Substitutions in a nanobody designed against dihydrodipicolinate reductase

Target, dihydrodipicolinate reductase from Pseudomonadota: MRYSTGFKTLLFASVLFSFPLMSAAQTNEWITEEDRFINLIDGKKLKRFLIELSVQTDGTITGMGAGTDVTGNWNWQDNYFCRNLSWGNRDLGSDCQKVELKDKKLFFTSDRGLGTTAGFTIQEYLP

Starting nanobody, numbered sequentially along the chain: QVQLQESGGGLVQAGGSLRLSCTVSGRTDSIPSMGWFRQAAGKGREFVAAMGWRNDSTYHTDSVKGRFTISKDSAKNTMYLQMNSLKPEDTAVYYCAHLRYLDDPEDSDKYVNWGQGTQVTVSS

Folding the sequences together gives this model.
Amino acid sequence: MRYSTGFKTLLFASVLFSFPLMSAAQTNEWITEEDRFINLIDGKKLKRFLIELSVQTDGTITGMGAGTDVTGNWNWQDNYFCRNLSWGNRDLGSDCQKVELKDKKLFFTSDRGLGTTAGFTIQEYLP
Amino acid sequence: QVQLQESGGGLVQAGGSLRLSCTVSGRTDSIPSMGWFRQAAGKGREFVAAMGWRNDSTYHTDSVKGRFTISKDSAKNTMYLQMNSLKPEDTAVYYCAHLRYLDDPEDSDKYVNWGQGTQVTVSS
């Protein structure tokens, strides 16, 4: 995936005129701040095939994976979402992940952005 | 010990339909999901579709979405792949398998107990 945001810029001699905006290529927003992350997940469910998670503002994770409970904890470290998870009795381990937002989906890339990516749809908590 | 067996393959003209079956025997209560993969001659295994075994979640790769439908009959311990609007590029050996643990449904390395496969040939 490619990140690009920006405005087209004209030369200095043309600074007196409006600069054309450079069209951004298809990009994800890298979520680097905990407050931004909390605003995205608070009161929401994160869903993908087989998996439904609630990432709670108190640092807990709860949910279901393929009919079995998922539990864990998270905290924000620098620019990364760091979590530990269990699927039933199976320890899924700890990992710090790069978080990106695109089109109402959150993408978590393991190993601080160097690993594999899992995409989740953000859904409102249903009444 | 879980064992899987595919059936329902065959020769069909382009635009036609086939329904594949994957019968599951043995202990199934720990299976998180089942999947269909296919392997054309000289190619690696390609993910086709997956279905939760203990829920109704389904997932299809883009190239078959709208044409193929994965389903199951829990009473018969059988998973199905309904394949409609078949194209010559759908020609392959189709395999079923299941995830050992909750993991990426597209990663064939995470699947176990692969069936023997069933040939689907789509003539133009």

All structures and binding outcomes described here are computed predictions, and none has been measured.

Variant 1. The substitutions S57->E in CDR2 and Y101->G in CDR3 give a binder that ranks higher than the starting design. Like the serine, E57 lies against the target's loop residues F49 and L50, but it adds a salt bridge to target K47 and a hydrogen bond to the L50 backbone. G101 gives up the tyrosine's packing on target W87 and R90, while the backbone of binder R100 gains a hydrogen bond to R90. Binder S33 and L102 lose their contact with L50. The new polar bonds plausibly outweigh the lost packing, though neither substitution can take the credit alone. Both are carried forward.

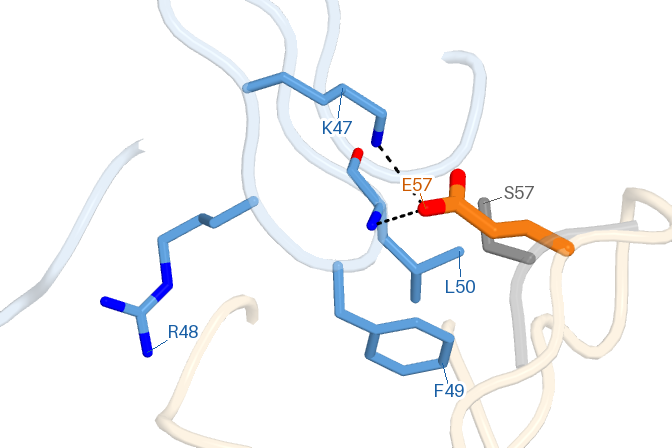
S57->E, with the old side chain in gray, the new one in orange, and target K47, R48, F49 and L50 in blue. Throughout, dashed lines are the polar contacts of just the one model drawn; some don't hold up in repeat predictions, and the text doesn't count them.

Variant 2. With S33->F in CDR1, the design ranks lower than the best design so far. The serine touches target F49, and the phenylalanine reaches L50 as well, but the hydrogen bond from the binder's R100 backbone to target R90 disappears. A large ring here may gain its extra contact by displacing CDR3. S33 stays.

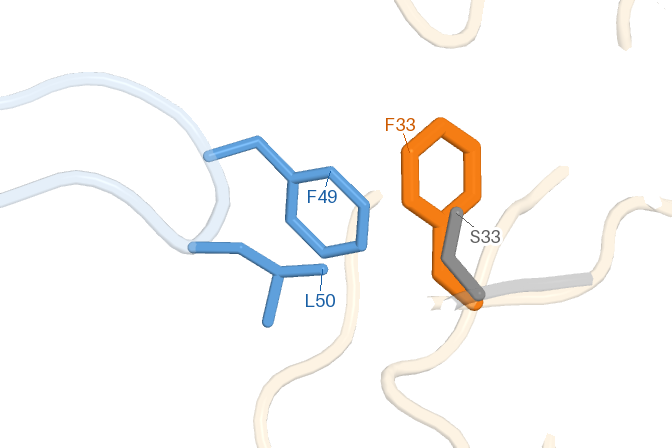
S33->F beside target F49 and L50.

Variant 3. Y59->G, in CDR2, underperforms in silico and is dropped. The tyrosine rests against target F49, which glycine hardly reaches, and binder S33 loses its own contact with F49. This suggests that Y59 both covers the target's hydrophobic ring and helps seat it among the other binder residues.

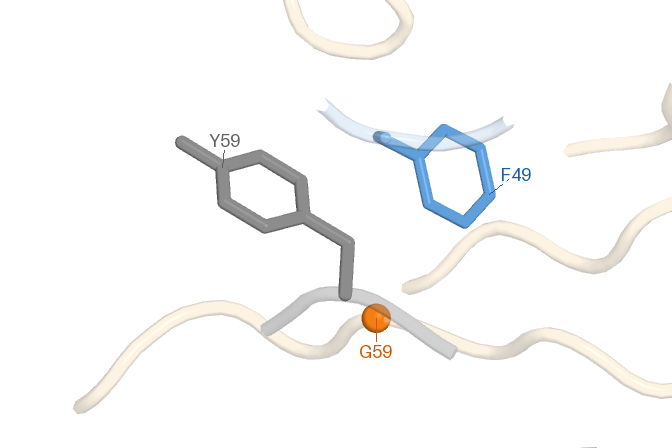
Y59->G beside target F49.

Variant 4. The CDR3 pair R100->F and G101->E ranks lower than the best design so far. E101 packs against target R90 and forms a salt bridge with it, and binder L102 regains target L50. However, F100 has no stable contact with the target, and the backbone hydrogen bond to R90 is gone. Pairing opposite charges carries a cost in lost hydration, so the new bridge may be too little compensation. Neither substitution is kept.

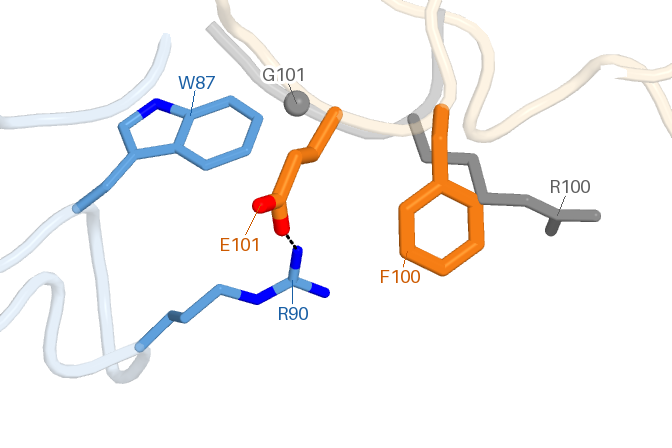
R100->F and G101->E with target W87 and R90.

Variant 5. Combining T58->S in CDR2 with G101->T in CDR3 also underperforms in silico, and the pair is set aside. Binder position 58 only grazes target F49 with either side chain. T101 makes its own hydrogen bond to target R90, but the one from the binder's R100 backbone is lost. That exchange may be unfavorable, although an effect of S58 cannot be excluded.

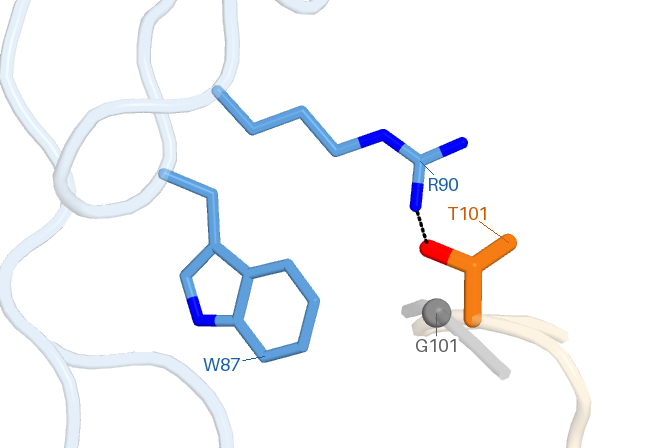
G101->T with target W87 and R90.

Variant 6. When G101->N and D104->Q are made together in CDR3, the design ranks lower, so both are discarded. N101 only brushes target R90, and binder R100 again loses its backbone bond. Neutral Q104 trades the aspartate's salt bridge to target R48 for marginal contact with R48 and T117. Every side chain tried at binder position 101 has coincided with the absence of that backbone bond, hinting that glycine permits a useful loop shape, but no variant changes this position alone.

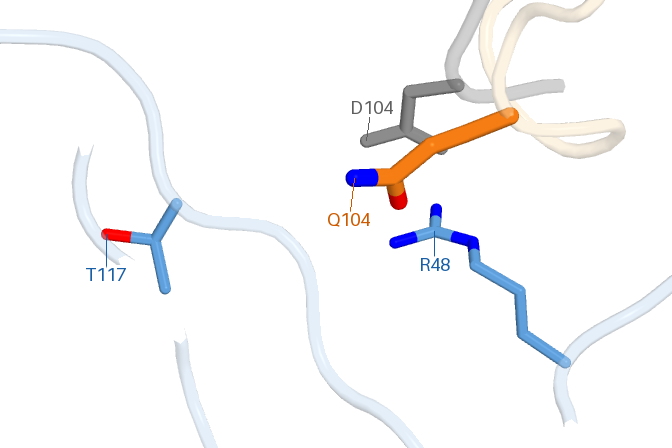
D104->Q with target R48 and T117.

Variant 7. The single CDR2 substitution E57->Y ranks far lower than the best design so far. Tyrosine still lies against target L50 and finds a hydrogen bond to target E52, but it gives up the K47 salt bridge, the bond to the L50 backbone and the packing on F49. A flexible, negatively charged side chain appears to suit this site much better than an aromatic ring. E57 is retained.

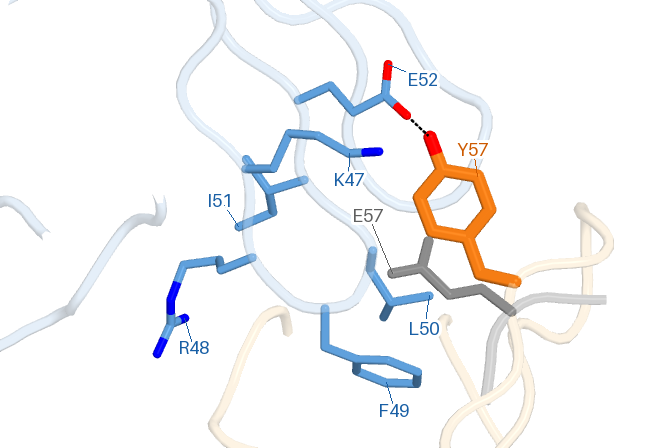
E57->Y with target K47, R48, F49, L50, I51 and E52.

Variant 8. S33->L in CDR1 and P105->L in CDR3 together underperform by a wide margin in silico and are not kept. The original serine and proline both sit against target F49. The variant cannot be placed reliably on the target, so there are no new contacts to interpret. The leucines might crowd F49, or removing proline might loosen CDR3, but both ideas are conjecture.

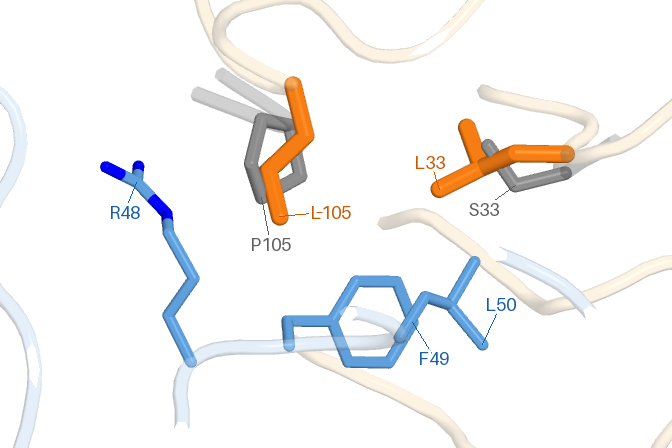
S33->L and P105->L with target R48, F49 and L50.

Variant 9. With E57->V in CDR2, the design ranks far lower, and glutamate again stays. The predicted binding arrangement is too uncertain to read. Short, nonpolar valine cannot reproduce the glutamate's salt bridge to target K47 or its side-chain hydrogen bonding. Taken with the tyrosine result, this suggests that those polar interactions anchor the binder.

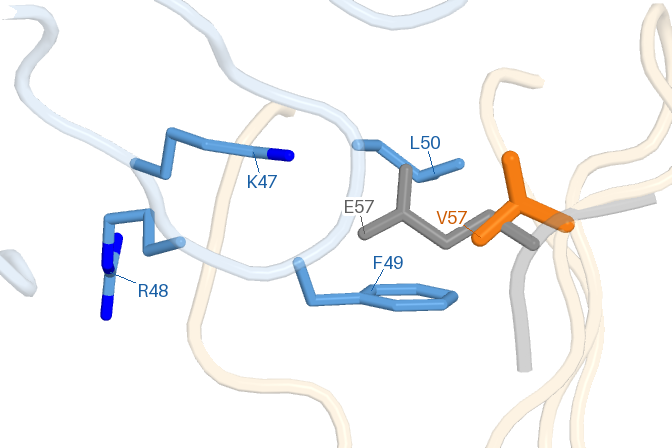
E57->V with target K47, R48, F49 and L50.

Variant 10. Pairing S33->A in CDR1 with L102->D in CDR3 ranks far lower than the best design so far. L102 nestles against I51, G65 and W87 on the target's strands, whereas aspartate scarcely reaches W87. A33 loses the serine's contact with target F49 and only skims L50. Binder P32 also comes away from W87, and binder R100 loses its bond to target R90. Placing a charge on a hydrophobic patch is a likely cause, though the alanine may contribute. Both substitutions are dropped.

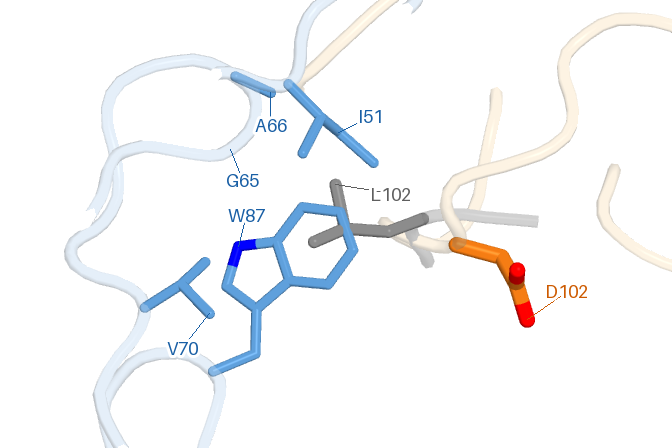
L102->D with target I51, G65, A66, V70 and W87.

Variant 11. P32->V, in CDR1, outperforms the best design so far in silico and is carried forward. Proline and valine both pack against target W87, so the contacts do not explain the gain. Valine may fit the indole ring more closely or free the loop from proline's backbone constraint.

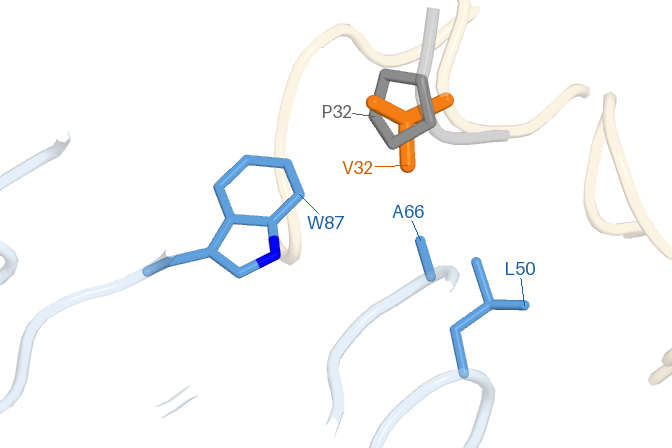
P32->V with target L50, A66 and W87.

Variant 12. T58->N in CDR2 and R100->I in CDR3 leave the ranking essentially unchanged and are not adopted. Binder position 58 remains at the fringe of target F49. In the best design so far, which now carries V32, R100 has only glancing contact with target W87 and R90, and the same holds for I100. Neither position seems to contribute much through its side chain.

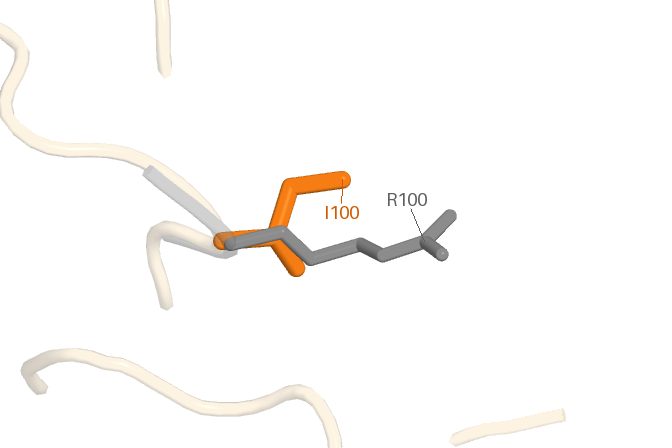
R100->I, with no target residue near enough to be drawn.

Variant 13. With N55->V in CDR2 and R100->T in CDR3, the design ranks higher, and both substitutions are kept. Where asparagine hardly met target L50, valine packs against both L50 and A66, matching a nonpolar side chain to nonpolar target loops. T100 makes the backbone hydrogen bond to target R90 seen earlier with arginine. The added packing, the restored bond or both could account for the gain.

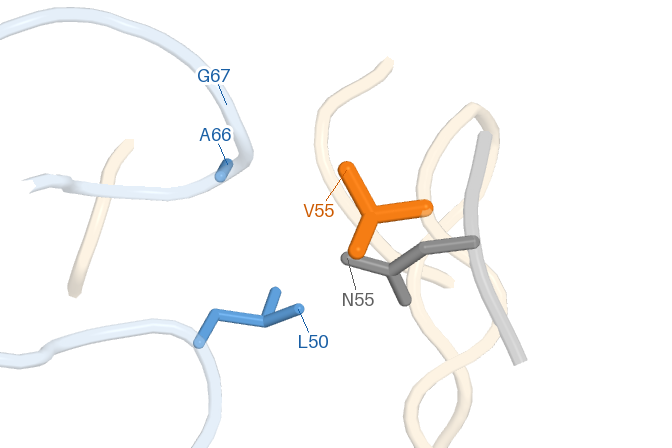
N55->V with target L50, A66 and G67.

Variant 14. The adjacent CDR3 substitutions D104->Y and P105->Y underperform in silico and are left behind. Y104 lies against target R48 without the aspartate's salt bridge, while Y105 contacts target F49 as proline did. The cost could come from the lost charge, the added bulk or a less constrained loop, and this pair cannot distinguish among them.

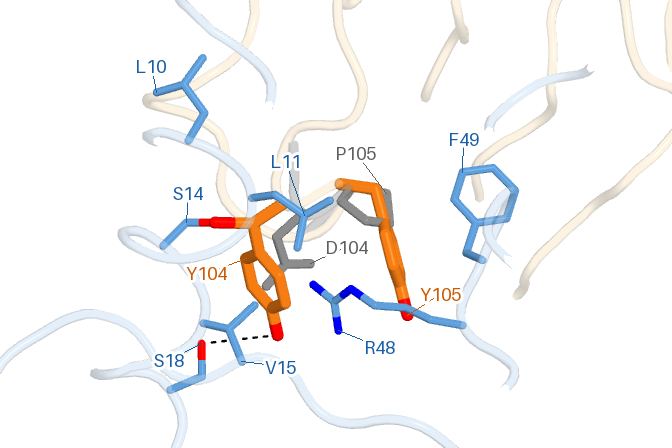
D104->Y and P105->Y, with the old binder laid onto the new pose, alongside target L10, L11, S14, V15, S18, R48 and F49.

Variant 15. On its own, L102->Y in CDR3 ranks far lower than the best design so far. Tyrosine keeps the leucine's contacts with target I51, G65 and W87, adds A66, and forms hydrogen bonds to W87 and, through its backbone, to R48. Elsewhere, binder V32 loses target W87, binder V55 loses target L50, and binder D104 loses its salt bridge to R48. The larger ring seems to fit only by disturbing the surrounding interface, so its local gains are misleading. L102 stays.

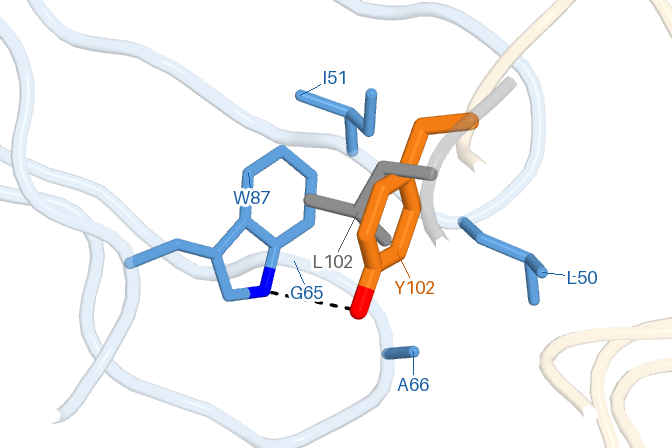
L102->Y with target L50, I51, G65, A66 and W87.

Variant 16. D104->P, in CDR3, ranks about level with the best design so far and is not taken up. Proline packs against target R48 in place of the salt bridge. That bridge therefore appears replaceable, perhaps because proline compensates through packing or loop rigidity. This cautions against blaming variants 6 and 14 solely on the loss of the charge.

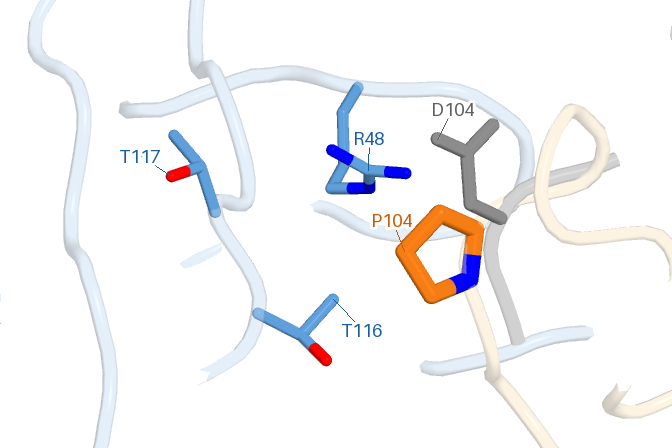
D104->P with target R48, T116 and T117.

The best design overall is variant 13, which carries P32->V, N55->V, S57->E, R100->T and Y101->G. It ranks far higher than the starting design, and its interface is predicted with confidence.

Final nanobody: QVQLQESGGGLVQAGGSLRLSCTVSGRTDSIVSMGWFRQAAGKGREFVAAMGWRVDETYHTDSVKGRFTISKDSAKNTMYLQMNSLKPEDTAVYYCAHLTGLDDPEDSDKYVNWGQGTQVTVSS

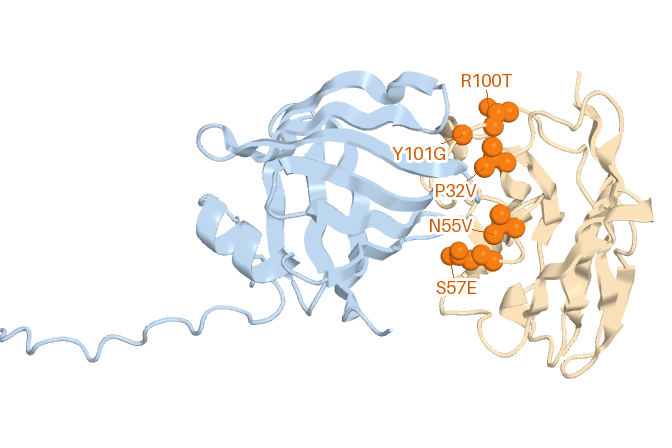
The whole final complex, with the target in pale blue, the binder in pale orange, and side chains that differ from the start as orange spheres.

Against this target, the predictions most clearly favor glutamate at binder position 57, to engage target K47 and the L50 backbone, and leucine at binder position 102, to cover target I51, G65 and W87. They favor surrounding target F49 with the binder's aromatic Y59 and compact S33, A50 and P105. Valine suits binder position 32, against target W87, and probably position 55, against target L50 and A66. On evidence from paired substitutions, binder T100 and G101 suit a backbone hydrogen bond to target R90, while binder position 104 accepts aspartate or proline beside target R48.

The predictions disfavor tyrosine or valine at binder position 57, glycine at 59, bulk at 33, and tyrosine or probably a charge at 102. Larger residues at 101 and 105 are also suspect, though they were changed only in pairs. Above all, they favor side chains that add contact without displacing the interactions already in place.